# Reading an antibody interface with a DUF2794 protein, one mutation at a time

The target is a DUF2794 domain-containing protein from Alphaproteobacteria: MSDVLSFDDHPPARPVLANRPGRDLATIFFDRRELRLILDIYGYMVARGEWRDYAIGQHRDSCTFAVFRRTADGALYRIRKEPALANRQGAYSVVSASGQVLKRGRELAQVLKVFDKKRLRVVD

The starting binder is an antibody Fv with a heavy and a light chain: VH: QVQLVQSGAEVKKPGASVKVSCKASGYTFTNYDINWVRQAPGQGLEWMGDILVRFDLPQYDKKFQGRVTMTRDTSISTAYMELSRLRSDDTAVYYCARINTFGKDLRSMDVWGQGTTVTVSS VL: DIQMTQSPSFLSASVGDRVTITCRASQGINNYLAWYQQKPEKAPKRLIYAASRLASGVPSRFSGSGSGTEFTLTISSLQPEDFATYYCQQNYSSYYTFGQGTKLEIK

This is the structural model for those sequences.
């Protein structure tokens, strides 16, 4: 495996852009376990140079973790949680820059495997 | 040099609160989570909780839920743990330890503070 | 919650001995396991991460192995400075847990 990358100098991650303090019970957010899964893949992709920044959006019906190469270019992907779909097709999805749902499911870890092929493609 | 330096020893009465500080230096504070681990005399290590420093997002073991608060001040690279309604069995050494937020070393605790002794006398 | 059980709880051995300490997880944790050494009145020090990777500055007589639910820490030739308590810790879940510890005394 030639994908072993150094994590000694993590690139700057931006502060949460859409996080608002308050008592809004309708606001959806990622819990600690969900965020841990997302941060692990984010850190790997940043170390590879694929992703450079992120933003978190928290809304009444959903929340997103958007990843960017450059902020001006718009999000490359959005990792989305929609609790209303939990008992149907699944609460979690990955959405492309064009808005296409690339993968959806009930288990975030499984949905995030959509990125596994990108993690394995770089071989030196 | 990477280090975590904790506040000094505390002696408290039952029912009081204690707030322990953990000042980071030599690294980017917001790239690491701060964990709090305690050790009662002659006992093993007990994880109490952590805070994702970058996100200001704490999580507590259920044993301490309702009595512990973990915070941080990124302007002075310092994390805090406050434990309220102290009991004699809270007498322990309290450690802070860092874990890389982005999964370096598979989230192991690579740097520990020197520990803060808290004594709760009945 | 993932429970970590170490064995033995106490071990007495001579300088030069090969020592093995085991740690068992209550469910699969892949290789998300670390080993720590703690000397009296000192903070713990990381020895092994990712089940088998030696931390920087740790002597090569220390090694780790295992995956899934069973893990071992081995000291190939015990030295006087290895008198300490050893802890395993799972870091697979967001609620980290430690084994109960193994106290190693040198004869």
């Amino acid at each position: 495996m030639s994908d072993v990358l150094s994590f000694d100098d993590h690139p700057p991650a931006r502060p949460v852009l859409a996080n608002r303090p308050g008592r809004d019970l309708a606001t959806i957010f990622f819990d600690r376990r969900e965020l841990r899964l997302i941060l692990d893949i984010y850190g790997y992709m940043v170390a590879r140079g694929e992703w450079r920044d992120y933003a978190i959006g928290q809304h009444r019906d959903s929340c997103t973790f958007a990843v960017f190469r450059r902020t001006a270019d718009g999000a490359l992907y959005r990792i989305r949680k929609e609790p209303a779909l939990a008992n149907r097709q699944g609460a979690y999805s990955v959405v492309s820059a064009s808005g296409q749902v690339l993968k959806r499911g009930r288990e975030l870890a499984q949905v995030l495997k959509v990125f596994d092929k990108k993690r394995l493609r770089v071989v030196d | 040099q990477v280090q975590l330096v904790q506040s000094g020893a505390e002696v408290k009465k039952p029912g009081a609160s204690v707030k322990v500080s953990c000042k980071a230096s030599g690294y980017t504070f917001t790239n690491y989570d701060i964990n709090w681990v305690r050790q009662a005399p002659g006992q093993g290590l007990e994880w109490m909780g952590d805070i994702l420093v970058r996100f200001d997002l704490p999580q507590y073991d259920k044993k301490f839920q309702g009595r512990v608060t973990m915070t941080r001040d990124t302007s002075i690279s310092t994390a805090y743990m406050e434990l309220s309604r102290l009991r004699s069995d809270d007498t322990a050494v309290y450690y802070c330890a860092r874990i890389n937020t982005f999964g370096k070393d598979l989230r192991s605790m690579d740097v520990w503070g020197q520990g803060t002794t808290v004594t709760v006398s009945s | 919650d993932i429970q970590m059980t170490q064995s033995p709880s106490f071990l007495s051995a001579s300088v030069g001995d090969r020592v093995t300490i085991t740690c068992r997880a209550s469910q699969g944790i892949n290789n998300y396991l670390a080993w720590y050494q703690q000397k009296p009145e000192k903070a713990p020090k990381r020895l092994i991460y990712a089940a088998s990777r030696l931390a920087s500055g740790v002597p090569s007589r220390f090694s780790g192995s295992g995956s899934g639910t069973e893990f071992t820490l081995t000291i190939s030739s015990l030295q006087p400075e290895d008198f300490a308590t050893y802890y395993c810790q799972q870091n697979y879940s967001s609620y980290y847990t430690f084994g109960q510890g193994t106290k190693l005394e040198i004869k």

Numbering runs sequentially along each chain rather than by an antibody scheme. Binder residues are marked heavy or light, and all others belong to the target.

The site centers on a helix that presents charged R32, R36 and D40 beside hydrophobic L35, L39 and Y42, with Y54 and I56 on a nearby strand. At the start, heavy D50, heavy D33 and heavy R107 form salt bridges with R32, R36 and D40, respectively, while heavy F55 and heavy F102 cover the hydrophobic surface.

Every structure and outcome here reflects a prediction model's picture of the interface, not a laboratory measurement. Each step makes one mutation in the template, the best design so far, and is compared with it.

## CDR-H2 along the helix and strand

What happens when heavy L52->M puts a longer, unbranched side chain beside the helix? The mutation is predicted to improve binding, and the variant becomes the template. Leucine rests against R32 alone, whereas methionine, with a shift in pose, reaches R32, L35, R36 and L39. Its flexibility probably lets it fit among the target's leucines and the nonpolar stems of the arginines.

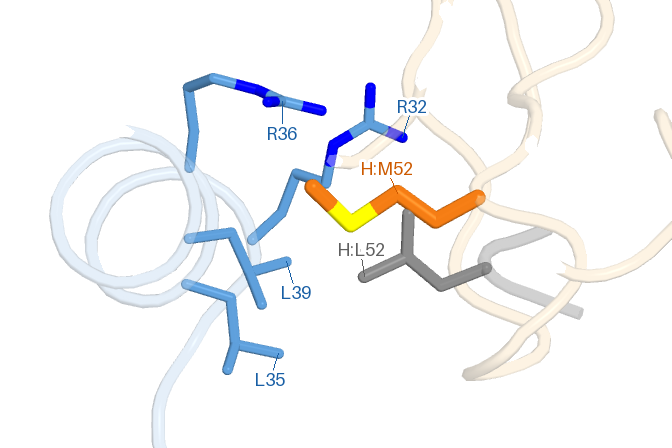
Heavy L52->M beside R32, L35, R36 and L39, with the old side chain gray, the new one orange and target residues blue. Only one of the repeated predictions is pictured each time, with dashes for its possible hydrogen bonds; the text counts only contacts that most of the models share.

How does an aromatic ring fare two positions along, with heavy R54->F? By the model, this variant is far less likely to bind, so the template stays. Arginine only grazes Y54. Phenylalanine lies against P15 in a shifted pose, and heavy F102 gains contact with Y54. These added contacts do not explain the loss, though the position may prefer a flexible, polar side chain.

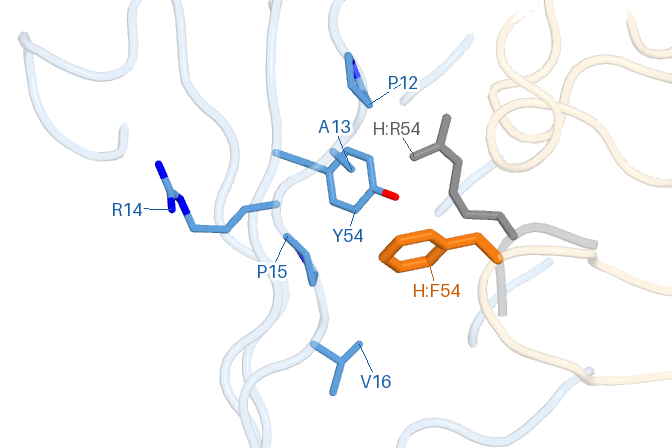
Heavy R54->F with Y54 and the target stretch from P12 to V16.

## The light chain near the target's N terminus

Does it matter if light R53->P places a proline in CDR-L2? The change is predicted to be harmless but brings no gain, and it is not kept. Arginine brushes S2, D3 and V4, while proline settles against V4 as the pose shifts. Such peripheral contact seems to contribute little either way.

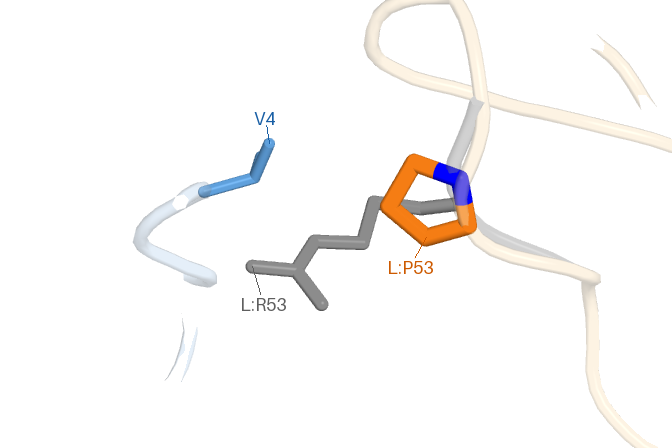
Light R53->P next to V4, with the old binder overlaid on the new pose.

## CDR-H3 and CDR-H2 around L39

What does one added hydroxyl do, in heavy F102->Y? On this template it is expected to hurt, and phenylalanine remains. The original CDR-H3 ring sits against L39 and Y42. The pose shifts with tyrosine, which only skims G43, Y44 and V46. It appears to give up hydrophobic packing without finding a partner for its hydroxyl.

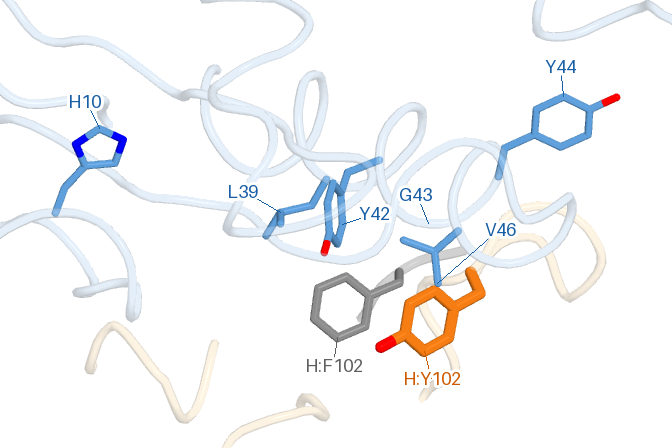
Heavy F102->Y among L39, Y42, G43, Y44 and V46.

Can a polar side chain of similar length stand in for methionine, as in heavy M52->Q? This is predicted to impair binding severely, and the template is unchanged. Methionine touches R32, L35, R36 and L39, but with glutamine the model cannot place the binder reliably. A plausible reason is that an amide pays a price for leaving water to lie on nonpolar atoms.

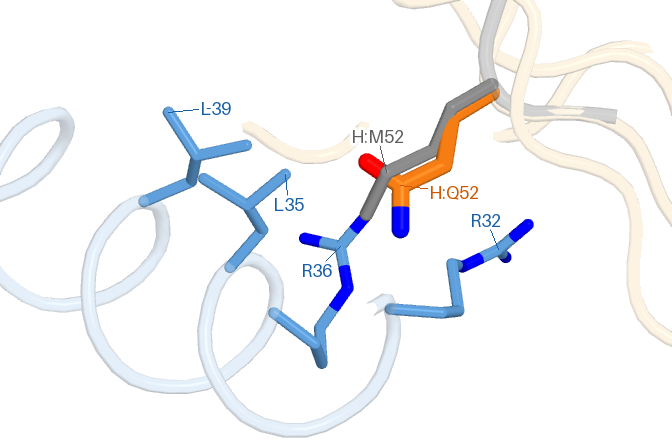
Heavy M52->Q superimposed on the template's pose, near R32, L35, R36 and L39.

What follows when heavy T101->L trades a small polar side chain for a larger hydrophobic one? The mutation is expected to help, and it joins heavy M52 in the template. The backbone hydrogen bond to R36 survives, and leucine adds packing against L39. As the pose adjusts, heavy R54 gains a hydrogen bond to Y54, while heavy F55 loses contact with L39. The benefit may come from both the new packing and the resettled interface.

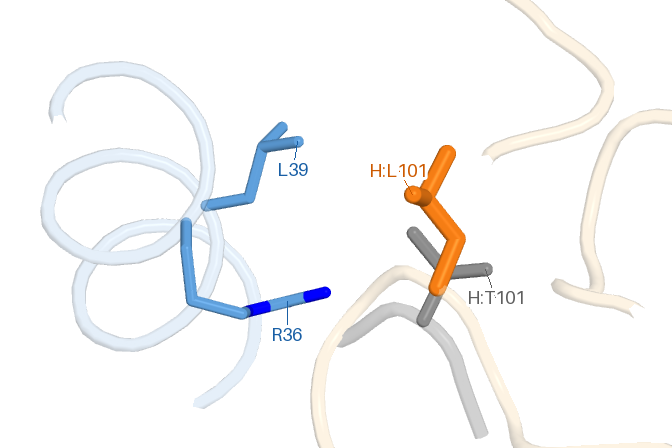
Heavy T101->L alongside R36 and L39.

## CDR-H2 around R32 and L35

How does the interface respond when heavy D50->Q swaps an acid for a neutral amide? The model finds binding much less likely, and aspartate is retained. Its salt bridge with R32 disappears, glutamine finds no lasting contact, and the binder adopts a different pose. This suggests that the charge pair helps fix the antibody's orientation.

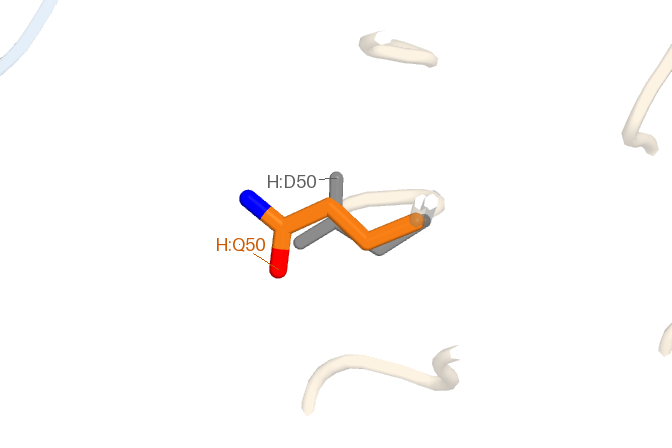
Heavy D50->Q, with the old binder overlaid on the new pose and no target residue near enough to draw.

What if heavy M52->S puts a short side chain against the helix? It is predicted to be very harmful, so methionine stays. In this template methionine lies against R32, L35 and R36, and the serine variant has no dependable pose. Serine is probably too short and too polar to cover that surface. Taken with leucine and glutamine, it points to a need for both reach and hydrophobicity.

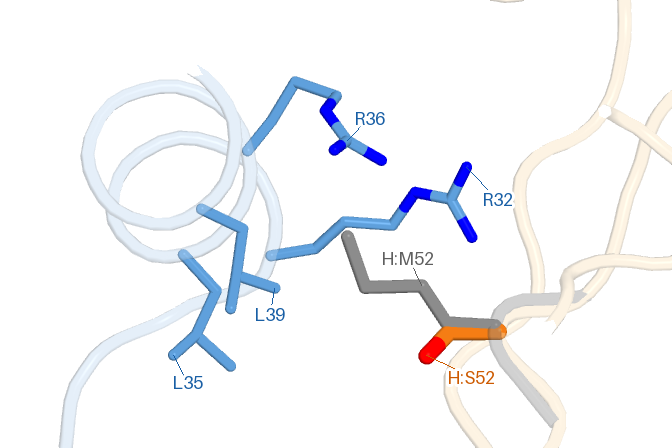
Heavy M52->S placed on the template's pose, with R32, L35, R36 and L39.

Where does heavy F55->Q, an amide in place of a ring, leave the design? It is expected to hurt badly and is set aside. Phenylalanine spans L35 on the helix and I56 on the strand, whereas glutamine leaves the binder's placement uncertain. Those two target side chains offer an amide no hydrogen bonds, which may explain the result.

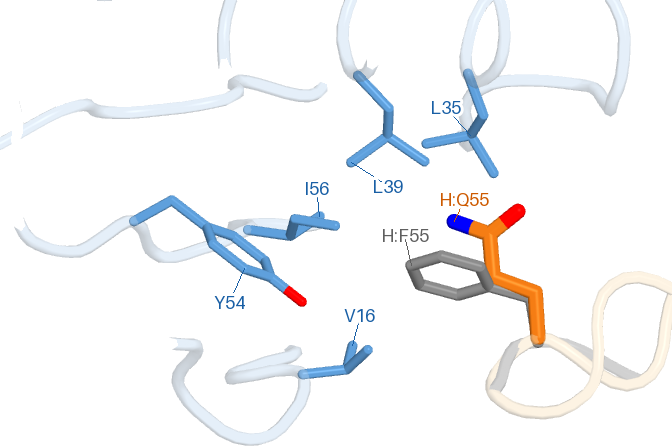
Heavy F55->Q overlaid on the template's pose, amid V16, L35, L39, Y54 and I56.

## CDR-H1

Does heavy Y27->L, which removes a ring from the first heavy loop, change anything? Predicted binding is about the same, and the template keeps tyrosine. Neither residue makes a consistent contact with the target. The pose does shift, but a position outside the interface can apparently absorb this substitution.

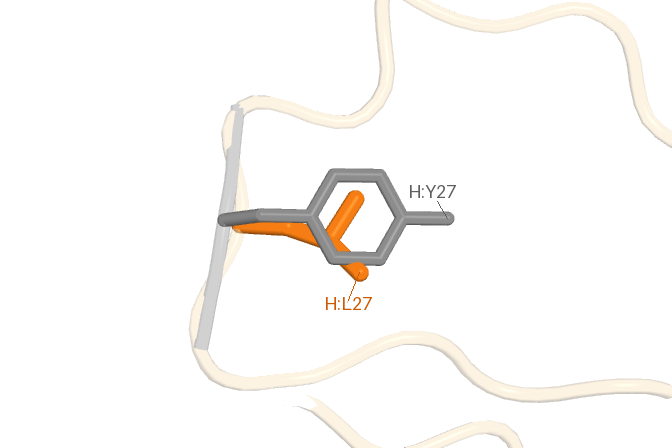
Heavy Y27->L, with the old binder superimposed on the new pose and no target residue within drawing range.

## The hydrophobic surface between helix and strand

Is an aliphatic side chain equivalent to an aromatic one in heavy F55->I? The variant is far less likely to bind, by the model, and is dropped. Phenylalanine's packing on L35 and I56 gives way to an arrangement the model cannot settle. Since both glutamine and isoleucine fare poorly, hydrophobicity alone seems insufficient, and the ring's reach and flat shape probably matter.

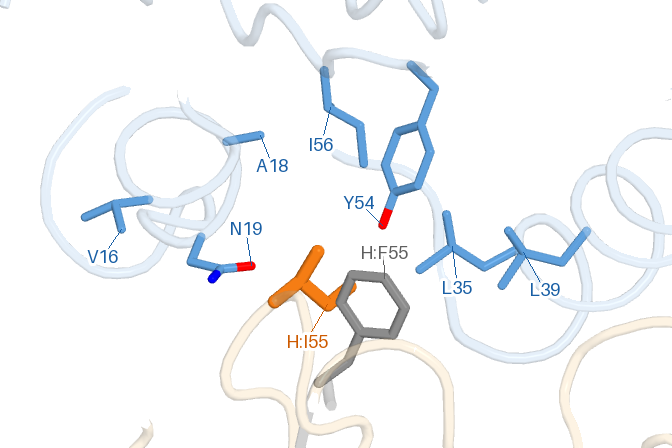
Heavy F55->I with nearby target residues including V16, L35, L39, Y54 and I56.

What comes of a small amide in CDR-H3, through heavy F102->N? This step is predicted to impair binding sharply, and it is not carried forward. Phenylalanine contacts both L39 and Y42, but asparagine, in a shifted pose, keeps only Y42. It likely lacks the nonpolar area to cover both.

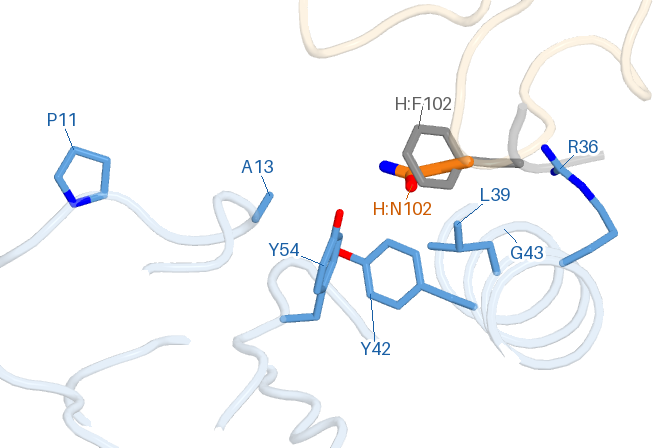
Heavy F102->N in the neighborhood of R36, L39, Y42, G43 and Y54.

How is a positive charge received next door, with heavy L101->R? The model expects it to be very harmful, and leucine stays. Leucine supplies packing on L39 and a backbone hydrogen bond to R36, while the arginine variant yields no trustworthy pose. Repulsion from R36 and a charge pressed against L39 are both reasonable suspects.

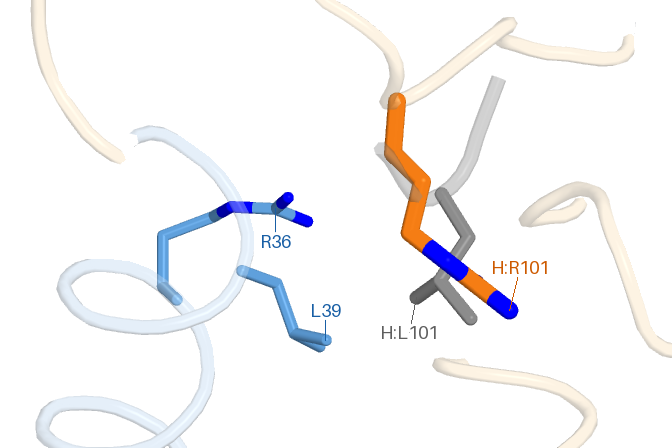
Heavy L101->R set onto the template's pose, beside R36 and L39.

What does heavy F102->Y do now that the template carries heavy L101? This time it is predicted to be helpful, and it is kept. Tyrosine preserves the contacts with L39 and Y42, adds packing on F7 and Y54, and forms a hydrogen bond with Y54, although heavy R107 no longer rests against R36.

The same mutation is expected to hurt beside heavy T101, and that neighbor is the only difference between the two templates. Leucine may position the loop so that the hydroxyl finds a partner. A mutation's value can therefore depend on the sequence around it.

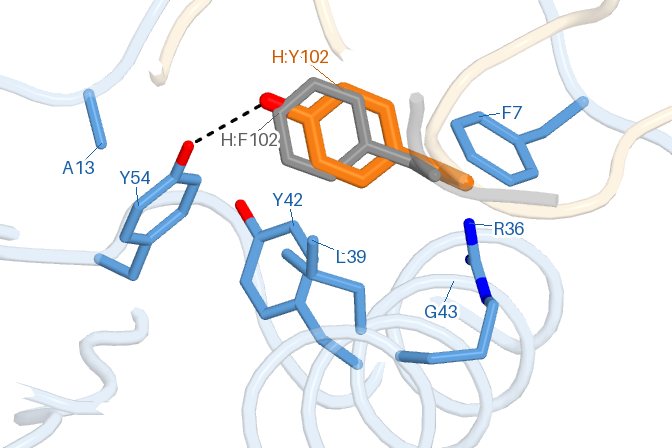
Heavy F102->Y surrounded by F7, L39, Y42 and Y54.

## The whole interface

The best design of the series carries heavy L52->M/T101->L/F102->Y: VH: QVQLVQSGAEVKKPGASVKVSCKASGYTFTNYDINWVRQAPGQGLEWMGDIMVRFDLPQYDKKFQGRVTMTRDTSISTAYMELSRLRSDDTAVYYCARINLYGKDLRSMDVWGQGTTVTVSS VL: DIQMTQSPSFLSASVGDRVTITCRASQGINNYLAWYQQKPEKAPKRLIYAASRLASGVPSRFSGSGSGTEFTLTISSLQPEDFATYYCQQNYSSYYTFGQGTKLEIK

By the model, it is far more likely to bind than the starting design, and its interface is predicted with confidence. Beyond the helix and strand, it engages the target's N-terminal loop. Heavy N31 hydrogen-bonds to the backbone of H10, heavy K104 lies against F7, and heavy R54 touches P12 and bonds to the backbone of A13.

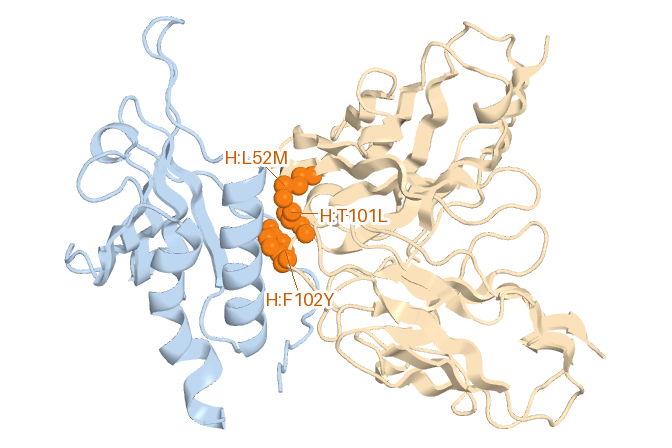
The final complex, with the target pale blue, the binder pale orange and side chains that differ from the start as orange spheres.

## What this target wants from a binder

The predictions favor complementary charges around a hydrophobic center, supplied by the heavy chain. Heavy D50 pairs with R32, heavy D33 with R36 and heavy R107 with D40, though only the first pair is probed here.

In the center, they favor a long, flexible, nonpolar methionine at heavy 52 and a phenylalanine ring at heavy 55 over L35, L39 and I56. In CDR-H3 they prefer leucine at heavy 101 against L39 and an aromatic ring at heavy 102, where tyrosine beats phenylalanine only with that leucine present. At the rim, arginine at heavy 54 offers hydrogen bonds that a phenylalanine side chain cannot.

The predictions argue against neutralizing heavy 50, placing glutamine or serine at heavy 52, removing the ring at heavy 55 or 102, and adding a positive charge at heavy 101. Light 53 and heavy 27 tolerate the substitutions tried but gain nothing from them.